# Side-chain swaps in a minibinder against a Flavobacteriales ASCH domain-containing protein

The surface this binder covers is a patch of strands and adjoining loops, rich in acidic residues with some hydrophobic side chains among them. It belongs to an ASCH domain-containing protein from Flavobacteriales. All structures and binding effects described here are computed, and none has been measured.

Target sequence: MKVLTLQIKRHFLEQILSGEKTDEFRDILPKNEKKYCKIVLHEDDNTYEVTEVVKYDAIRFFNGYKTDRPEVLIEIKNAFVDFEVDEEGVIEWEMEDGTIYPICCMVYQLGKVLERKNI

Starting minibinder, 71 residues: MKEKYKILGVYDQKKRYMIVVKVTKGDDVEYKLILINKKTKKIKEFDFEDDGFPELKNKISLEELLKKLSQ

Here is the predicted structure of the unmutated complex.
């Protein structure tokens, strides 16, 4: 079982446990892209393709850094990249080094709670 | 408790102007990205909650942005 480990604020973790929060969002940047996925720009028609989504089976959430910190392991039902768009298409930003990158996030659709500790 | 806003940068990019704002509320820090479409002048805003914002190309002053918007 491949597990993605993330920090989360307590109130969001409580919303996951209550069922109010069913999706988790993580911003994708060039520095963290390989943790989540692989994105390719097709320059001939200026479209983005997600060629790979890193397969995680579950997320282990921690709230804080103490030895008795709240911890929840939760199933991932589905995972996909969501691109921000406007009337011009996918919104891009240009990095200081000249890299053009889309504004997007990883979306994890959450399933059943598998483990919980200290919460 | 009141929120504090600080403009971290203004950027003149290809299709859009971008304004990066740091928002501090007590111990919490988040970032807002404000986009102004150069063609339509429509504004889009979203929150960005990473521990760092990427360094963006073509930083300009707020005064320069206001001048460009008046053209």
């Amino acid at each position: 079982m491949k597990v993605l480990t993330l920090q989360i604020k307590r109130h969001f973790l409580e919303q996951i446990l209550s069922g109010e929060k069913t999706d988790e969002f993580r911003d994708i940047l060039p520095k963290n892209e390989k943790k989540y996925c692989k994105i390719v720009l097709h320059e001939d028609d200026n479209t983005y393709e997600v060629t790979e989504v890193v397969k995680y089976d579950a997320i282990r959430f921690f709230n804080g850094y103490k030895t008795d910190r709240p911890e929840v392991l939760i199933e991932i039902k589905n995972a996909f990249v969501d691109f921000e768009v406007d009337e011009e298409g996918v919104i891009e930003w240009e990095m200081e080094d000249g890299t053009i990158y889309p504004i997007c996030c990883m979306v994890y659709q959450l399933g059943k709670v598998l483990e919980r500790k200290n919460i | 408790m009141k929120e504090k806003y600080k403009i971290l940068g203004v950027y003149d990019q290809k299709k859009r102007y971008m304004i990066v704002v740091k928002v501090t509320k007590g111990d919490d820090v988040e970032y807002k990205l404000i986009l102004i479409n150069k063609k339509t002048k429509k504004i889009k805003e979203f929150d960005f909650e990473d521990d760092g914002f990427p360094e963006l190309k073509n930083k300009i002053s707020l005064e320069e942005l206001l001048k460009k918007l008046s053209q």

At the start, binder M18, L33, F48, F53, P54 and L56 gather around target W93, while binder R16, L35 and K44 lie against target I91. Binder E55 and K57 make main-chain hydrogen bonds with target E96 and E94. Each round is made from, and compared with, the template, meaning the best design so far.

## Round 1: R16->M/E45->A

R16->M/E45->A scores about level with the starting design, which remains the template. On the binder's second strand, methionine still lies against target I91 but cannot keep arginine's salt bridge to D86. Position 45 has no lasting contact either way. New salt bridges from binder K15 and K42 to target E88 and E87 may offset the loss.

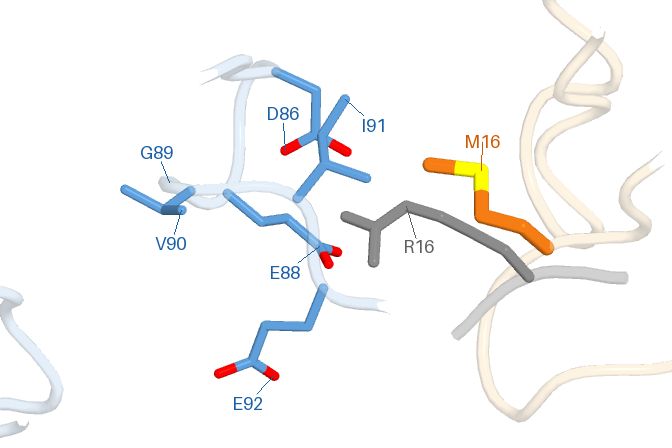
R16->M near target D86, E88 and I91, with the old side chain in gray, the new one in orange and target residues in blue. Dashes in these pictures mark polar contacts in a single prediction; some don't hold up in repeat predictions, and the text doesn't count them.

## Round 2: N37->Q/K39->M

The predicted effect of N37->Q/K39->M is neutral, so the template stands. Both original residues only graze the target's acidic D86 to E88 loop. Glutamine stays at its fringe and methionine makes no stable contact, suggesting that there is little here to lose.

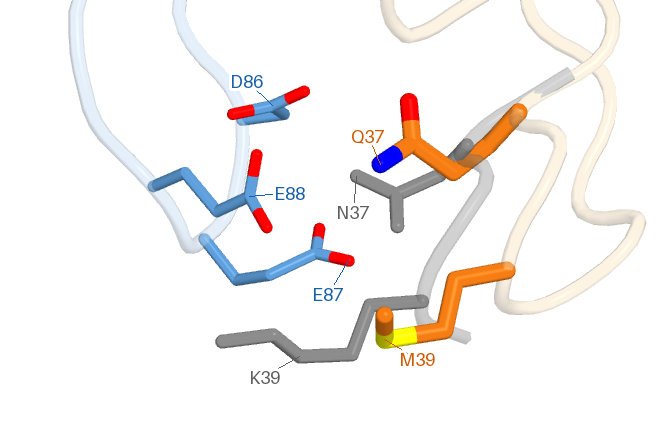
N37->Q/K39->M beside target D86, E87 and E88.

## Round 3: F46->V

F46->V is predicted to stabilize the complex and becomes the template. Phenylalanine on the binder's fourth strand has no consistent partner, whereas valine rests against target E84. Binder N37 gains a hydrogen bond to target D86, and binder K44 loses one to the backbone of target V85. Valine is small and well suited to strands, so it may let this edge seat better.

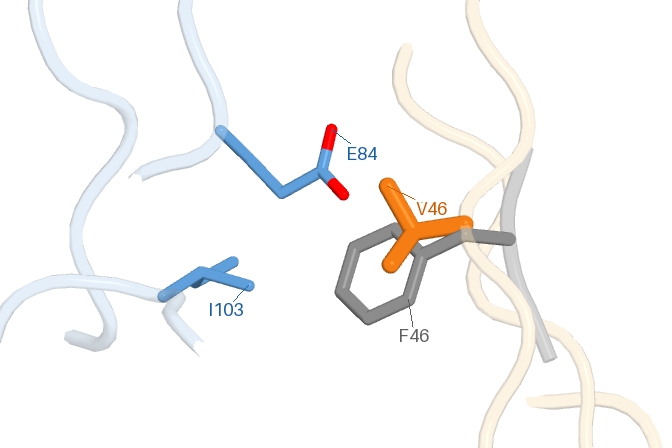
F46->V with target E84 and I103.

## Round 4: K15->Q/E49->L

K15->Q/E49->L is predicted to be tolerated without gain and is not kept. Glutamine gives up lysine's contact with target E88, while binder R16 and N37 form new interactions with that residue, perhaps compensating. At loop position 49, leucine only brushes target D27, much as glutamate does.

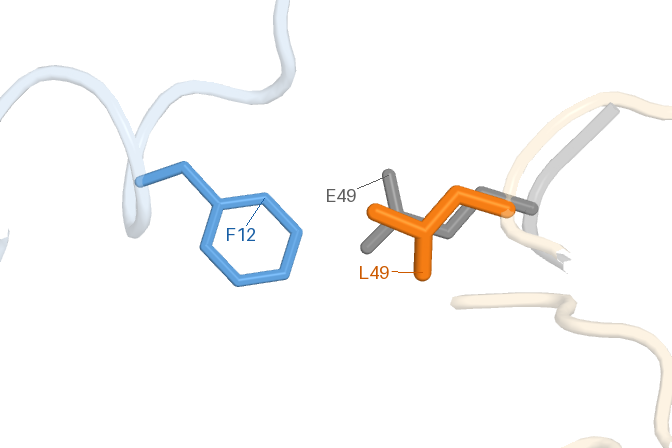
E49->L near target F12.

## Round 5: E55->K

E55->K makes no appreciable predicted difference, and the template is unchanged. This loop swap replaces a negative charge close to target E96 with a lysine that lies against it. The main-chain hydrogen bond to E96 is present in both versions and probably matters more than the charge.

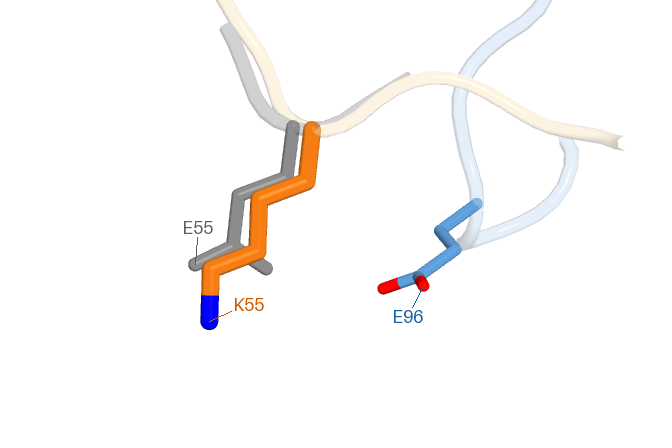
E55->K next to target E96.

## Round 6: R16->Y

R16->Y scores on a par with the template and is set aside. Tyrosine keeps the contact with target I91 and offers D86 a hydrogen bond in place of the salt bridge. Together with the methionine variant, this suggests that position 16 can do without a charge while it still covers I91.

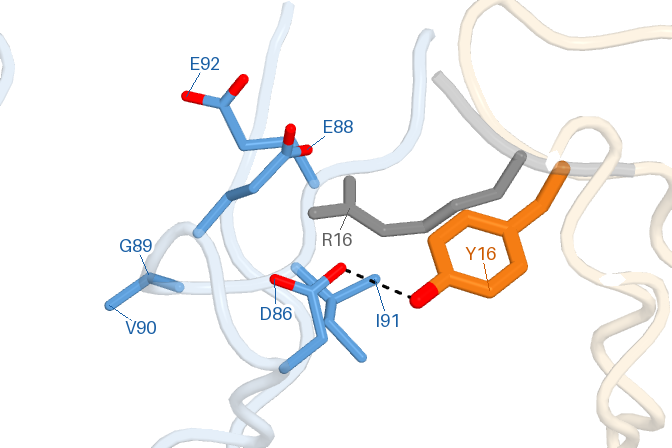
R16->Y with target D86, E88 and I91.

## Round 7: Q13->R

Q13->R is predicted to be severely damaging and is rejected. The loop glutamine touches target E94 and hydrogen bonds to its backbone. Arginine bonds to the backbone of target E92 instead, contacts W93 and forms a salt bridge with E94. These attractive-looking contacts do not explain so large a drop, though the original backbone bond may be hard to replace.

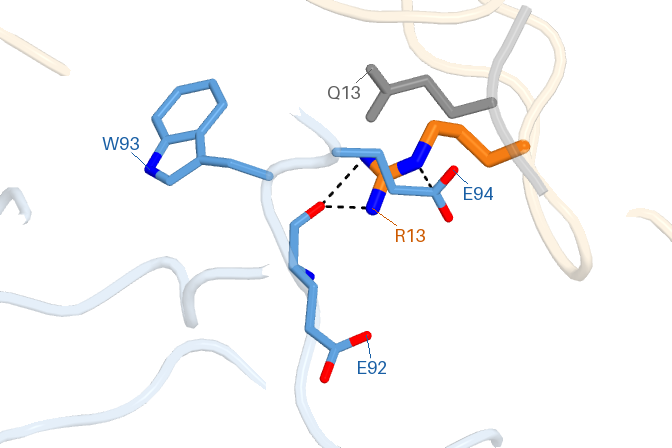
Q13->R alongside target E92, W93 and E94.

## Round 8: K14->R

With K14->R, predicted binding is essentially unchanged, and lysine stays. The binder's main chain at this loop position loses a hydrogen bond to target E94, and arginine finds no lasting partner. That bond apparently contributes little.

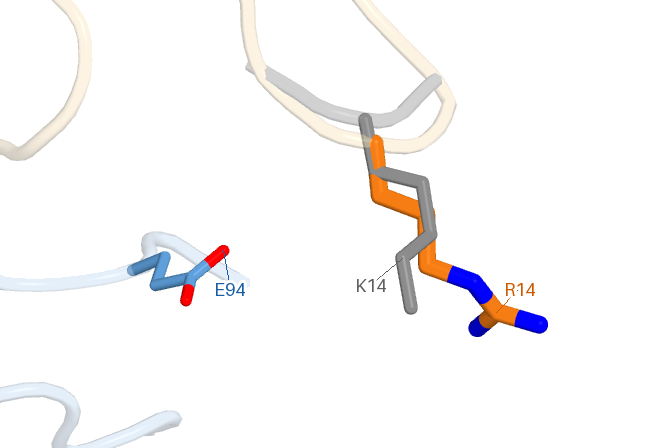
K14->R near target E94.

## Round 9: F48->M/E49->H

F48->M/E49->H gives a better predicted binder, and both swaps enter the template. Methionine retains phenylalanine's contacts with target D27 and W93. Where glutamate hardly reaches the target, histidine lies against F25, D27 and C105, and its main chain hydrogen bonds to D27. Binder D50 also engages D27. Broader contact between this loop and the target's strands is a plausible cause, but neither swap can be credited alone.

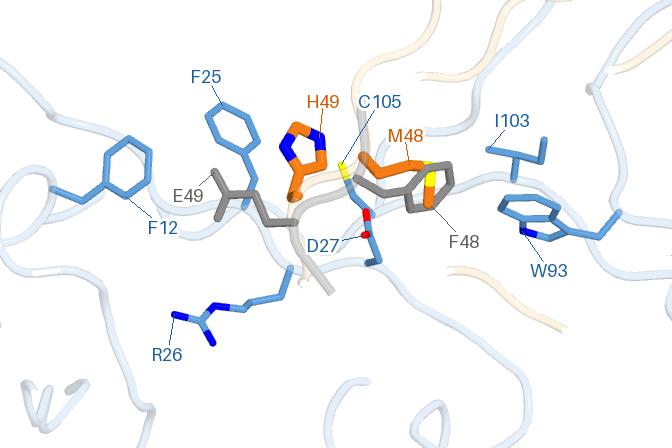
F48->M/E49->H among target F25, D27, W93 and C105.

## Round 10: V20->A

The predicted effect of V20->A is positive, and it is carried forward. Neither residue, on the binder's second strand, makes a stable target contact, so the effect is presumably indirect. Binder R16 and N37 gain interactions with target E88, and binder K57 forms a salt bridge with target E94. Other contacts lapse, including that of binder M48 with target D27. A smaller side chain may subtly change how the sheet settles.

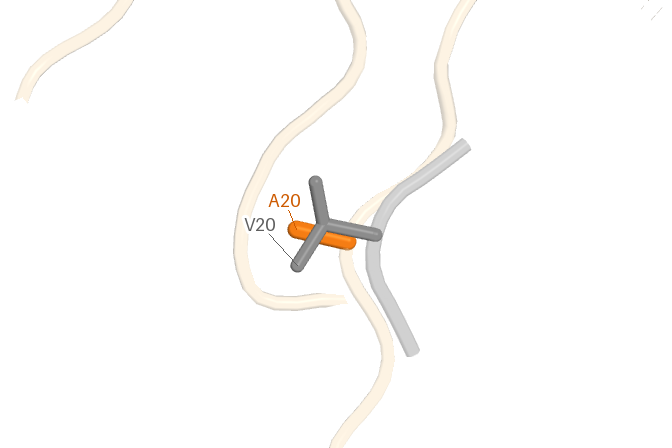
V20->A, with no target residue near enough to draw.

## Round 11: M48->Y

M48->Y scores below the template, so methionine stays. Tyrosine keeps the contact with target W93 and adds D27, while binder R16 loses its salt bridge to target E88. A rigid ring with a polar tip may fit this space less comfortably than a flexible chain.

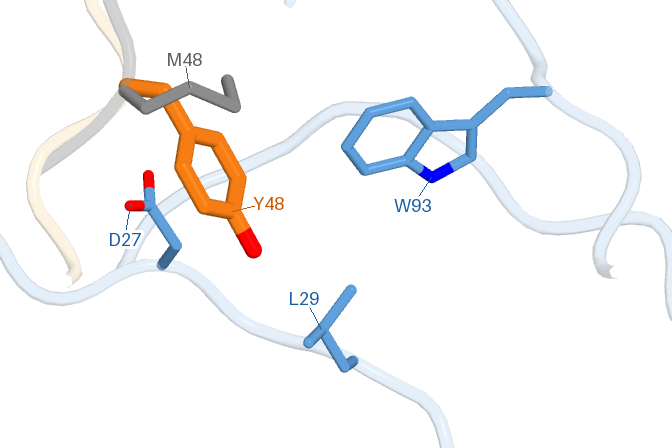
M48->Y with target D27, L29 and W93.

## Round 12: M48->R

M48->R is predicted to be tolerated but does not displace the template. Arginine touches target W93 and adds a salt bridge with D27. The bridge from binder R16 to target E88 disappears here too, so that loss alone is unlikely to explain the tyrosine result. Flexibility, which arginine and methionine share, fits both outcomes.

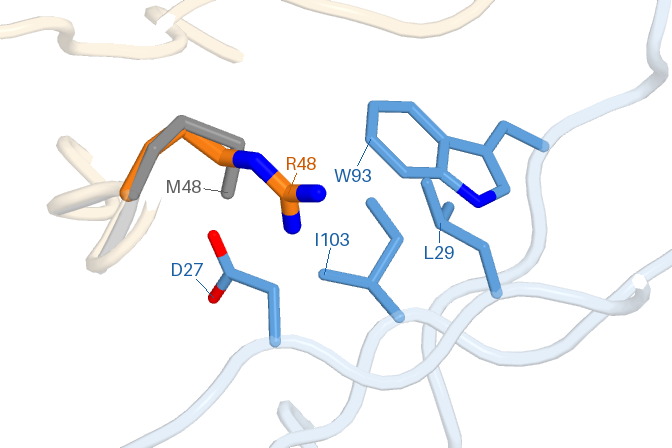
M48->R with target D27, L29, W93 and I103.

## Round 13: H49->R

H49->R is an equally good predicted binder, more or less, and histidine is retained. Arginine preserves the contacts with target F25, R26 and D27 and the main-chain bond to D27, but loses C105. Covering the F25 to D27 strand seems to matter more than which of these residues does it.

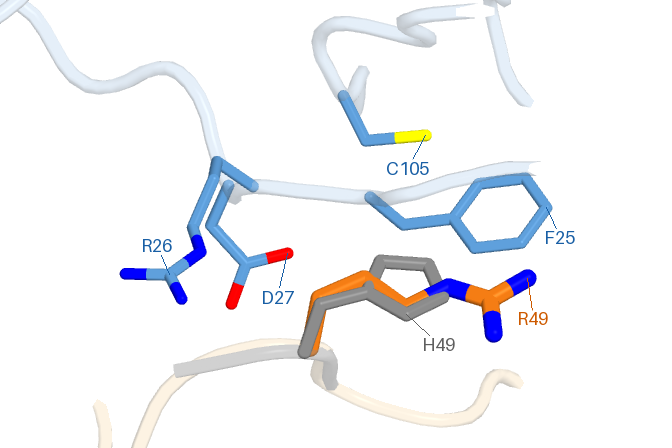
H49->R against target F25, R26, D27 and C105.

## Round 14: N37->A/K42->Y

N37->A/K42->Y has a neutral predicted effect and is not adopted. Alanine removes a hydrogen bond to target E88, and tyrosine drops lysine's glancing contact with E87. Binder R16 and T40 also let go of those target residues, which suggests that polar contacts with this part of the acidic loop are dispensable.

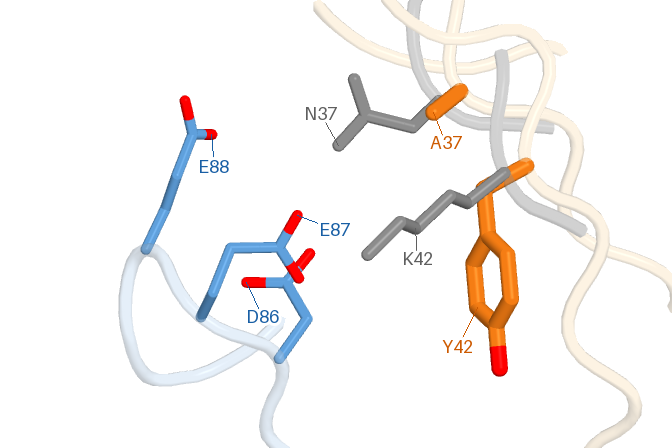
N37->A/K42->Y beside target D86, E87 and E88.

## Round 15: V46->A

V46->A scores about the same as the template, which keeps valine. Alanine still touches target E84, and binder K44 now rests there too. Since alanine is a weaker strand former, the earlier gain probably owes more to removing phenylalanine's bulk than to valine itself.

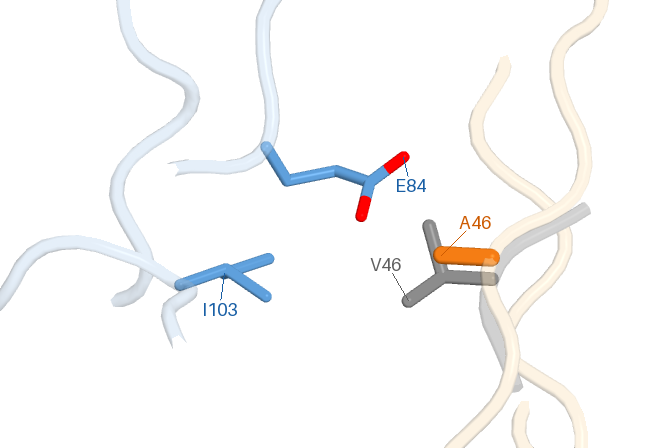
V46->A with target E84 and I103.

## Round 16: P54->F

P54->F is predicted to destabilize the complex and is discarded. Proline nestles against target L29, W93 and M95, whereas the larger phenylalanine reaches only W93. Proline likely supplies both a compact fit and a restrained backbone just before the binder loop pairs with the target.

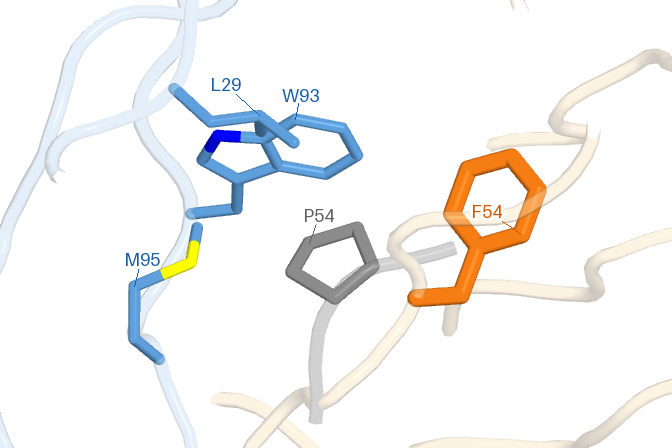
P54->F among target L29, W93 and M95.

## Round 17: L56->W

The predicted effect of L56->W is strongly negative, so leucine stays. Both side chains contact target W93 and M95, but with tryptophan, binder P54 no longer touches W93, and binder V29 loses a main-chain bond to target K9. The bulky indole may crowd an already filled hydrophobic cluster.

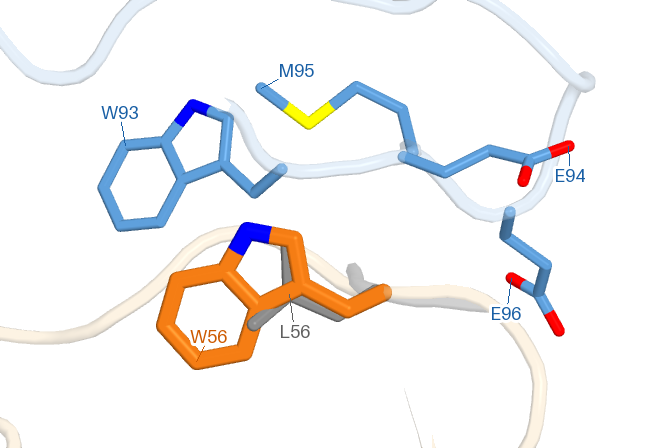
L56->W beside target W93, E94, M95 and E96.

## The best design and what the predictions favor

The best design is the template from round 10. It carries V20->A/F46->V/F48->M/E49->H, scores far above the start and has a confidently predicted interface.

Final sequence: MKEKYKILGVYDQKKRYMIAVKVTKGDDVEYKLILINKKTKKIKEVDMHDDGFPELKNKISLEELLKKLSQ

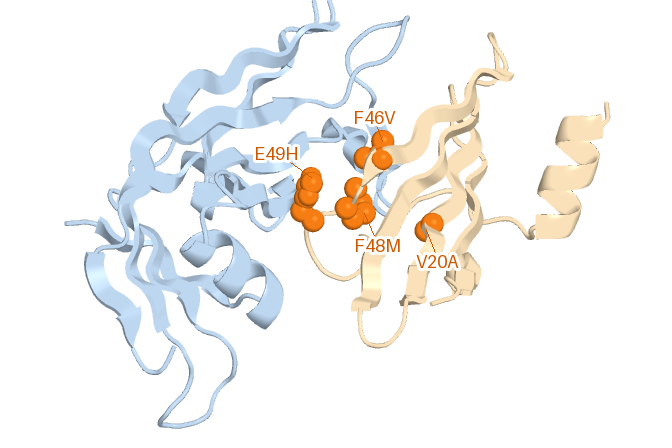
The whole final complex, with the target in pale blue, the binder in pale orange and side chains that differ from the start as orange spheres.

The predictions favor a snug hydrophobic cluster around target W93 and M95, formed by binder M18, L33, M48, P54 and L56. Proline suits position 54, leucine suits 56, and a flexible chain suits 48. Alongside, binder positions 55 and 57 pair with the target's backbone, and glutamine at 13 bonds to the backbone of target E94.

At the edges, histidine or arginine at binder 49 covers target F25 to D27, and small residues are preferred at binder 46 and 20. Binder 16 accepts varied side chains that reach target I91. Extra charge pairs bring no clear predicted gain, despite the acidic surface. The swaps to avoid are arginine at binder 13 and large aromatic rings in the cluster: tyrosine at 48, phenylalanine at 54 and especially tryptophan at 56.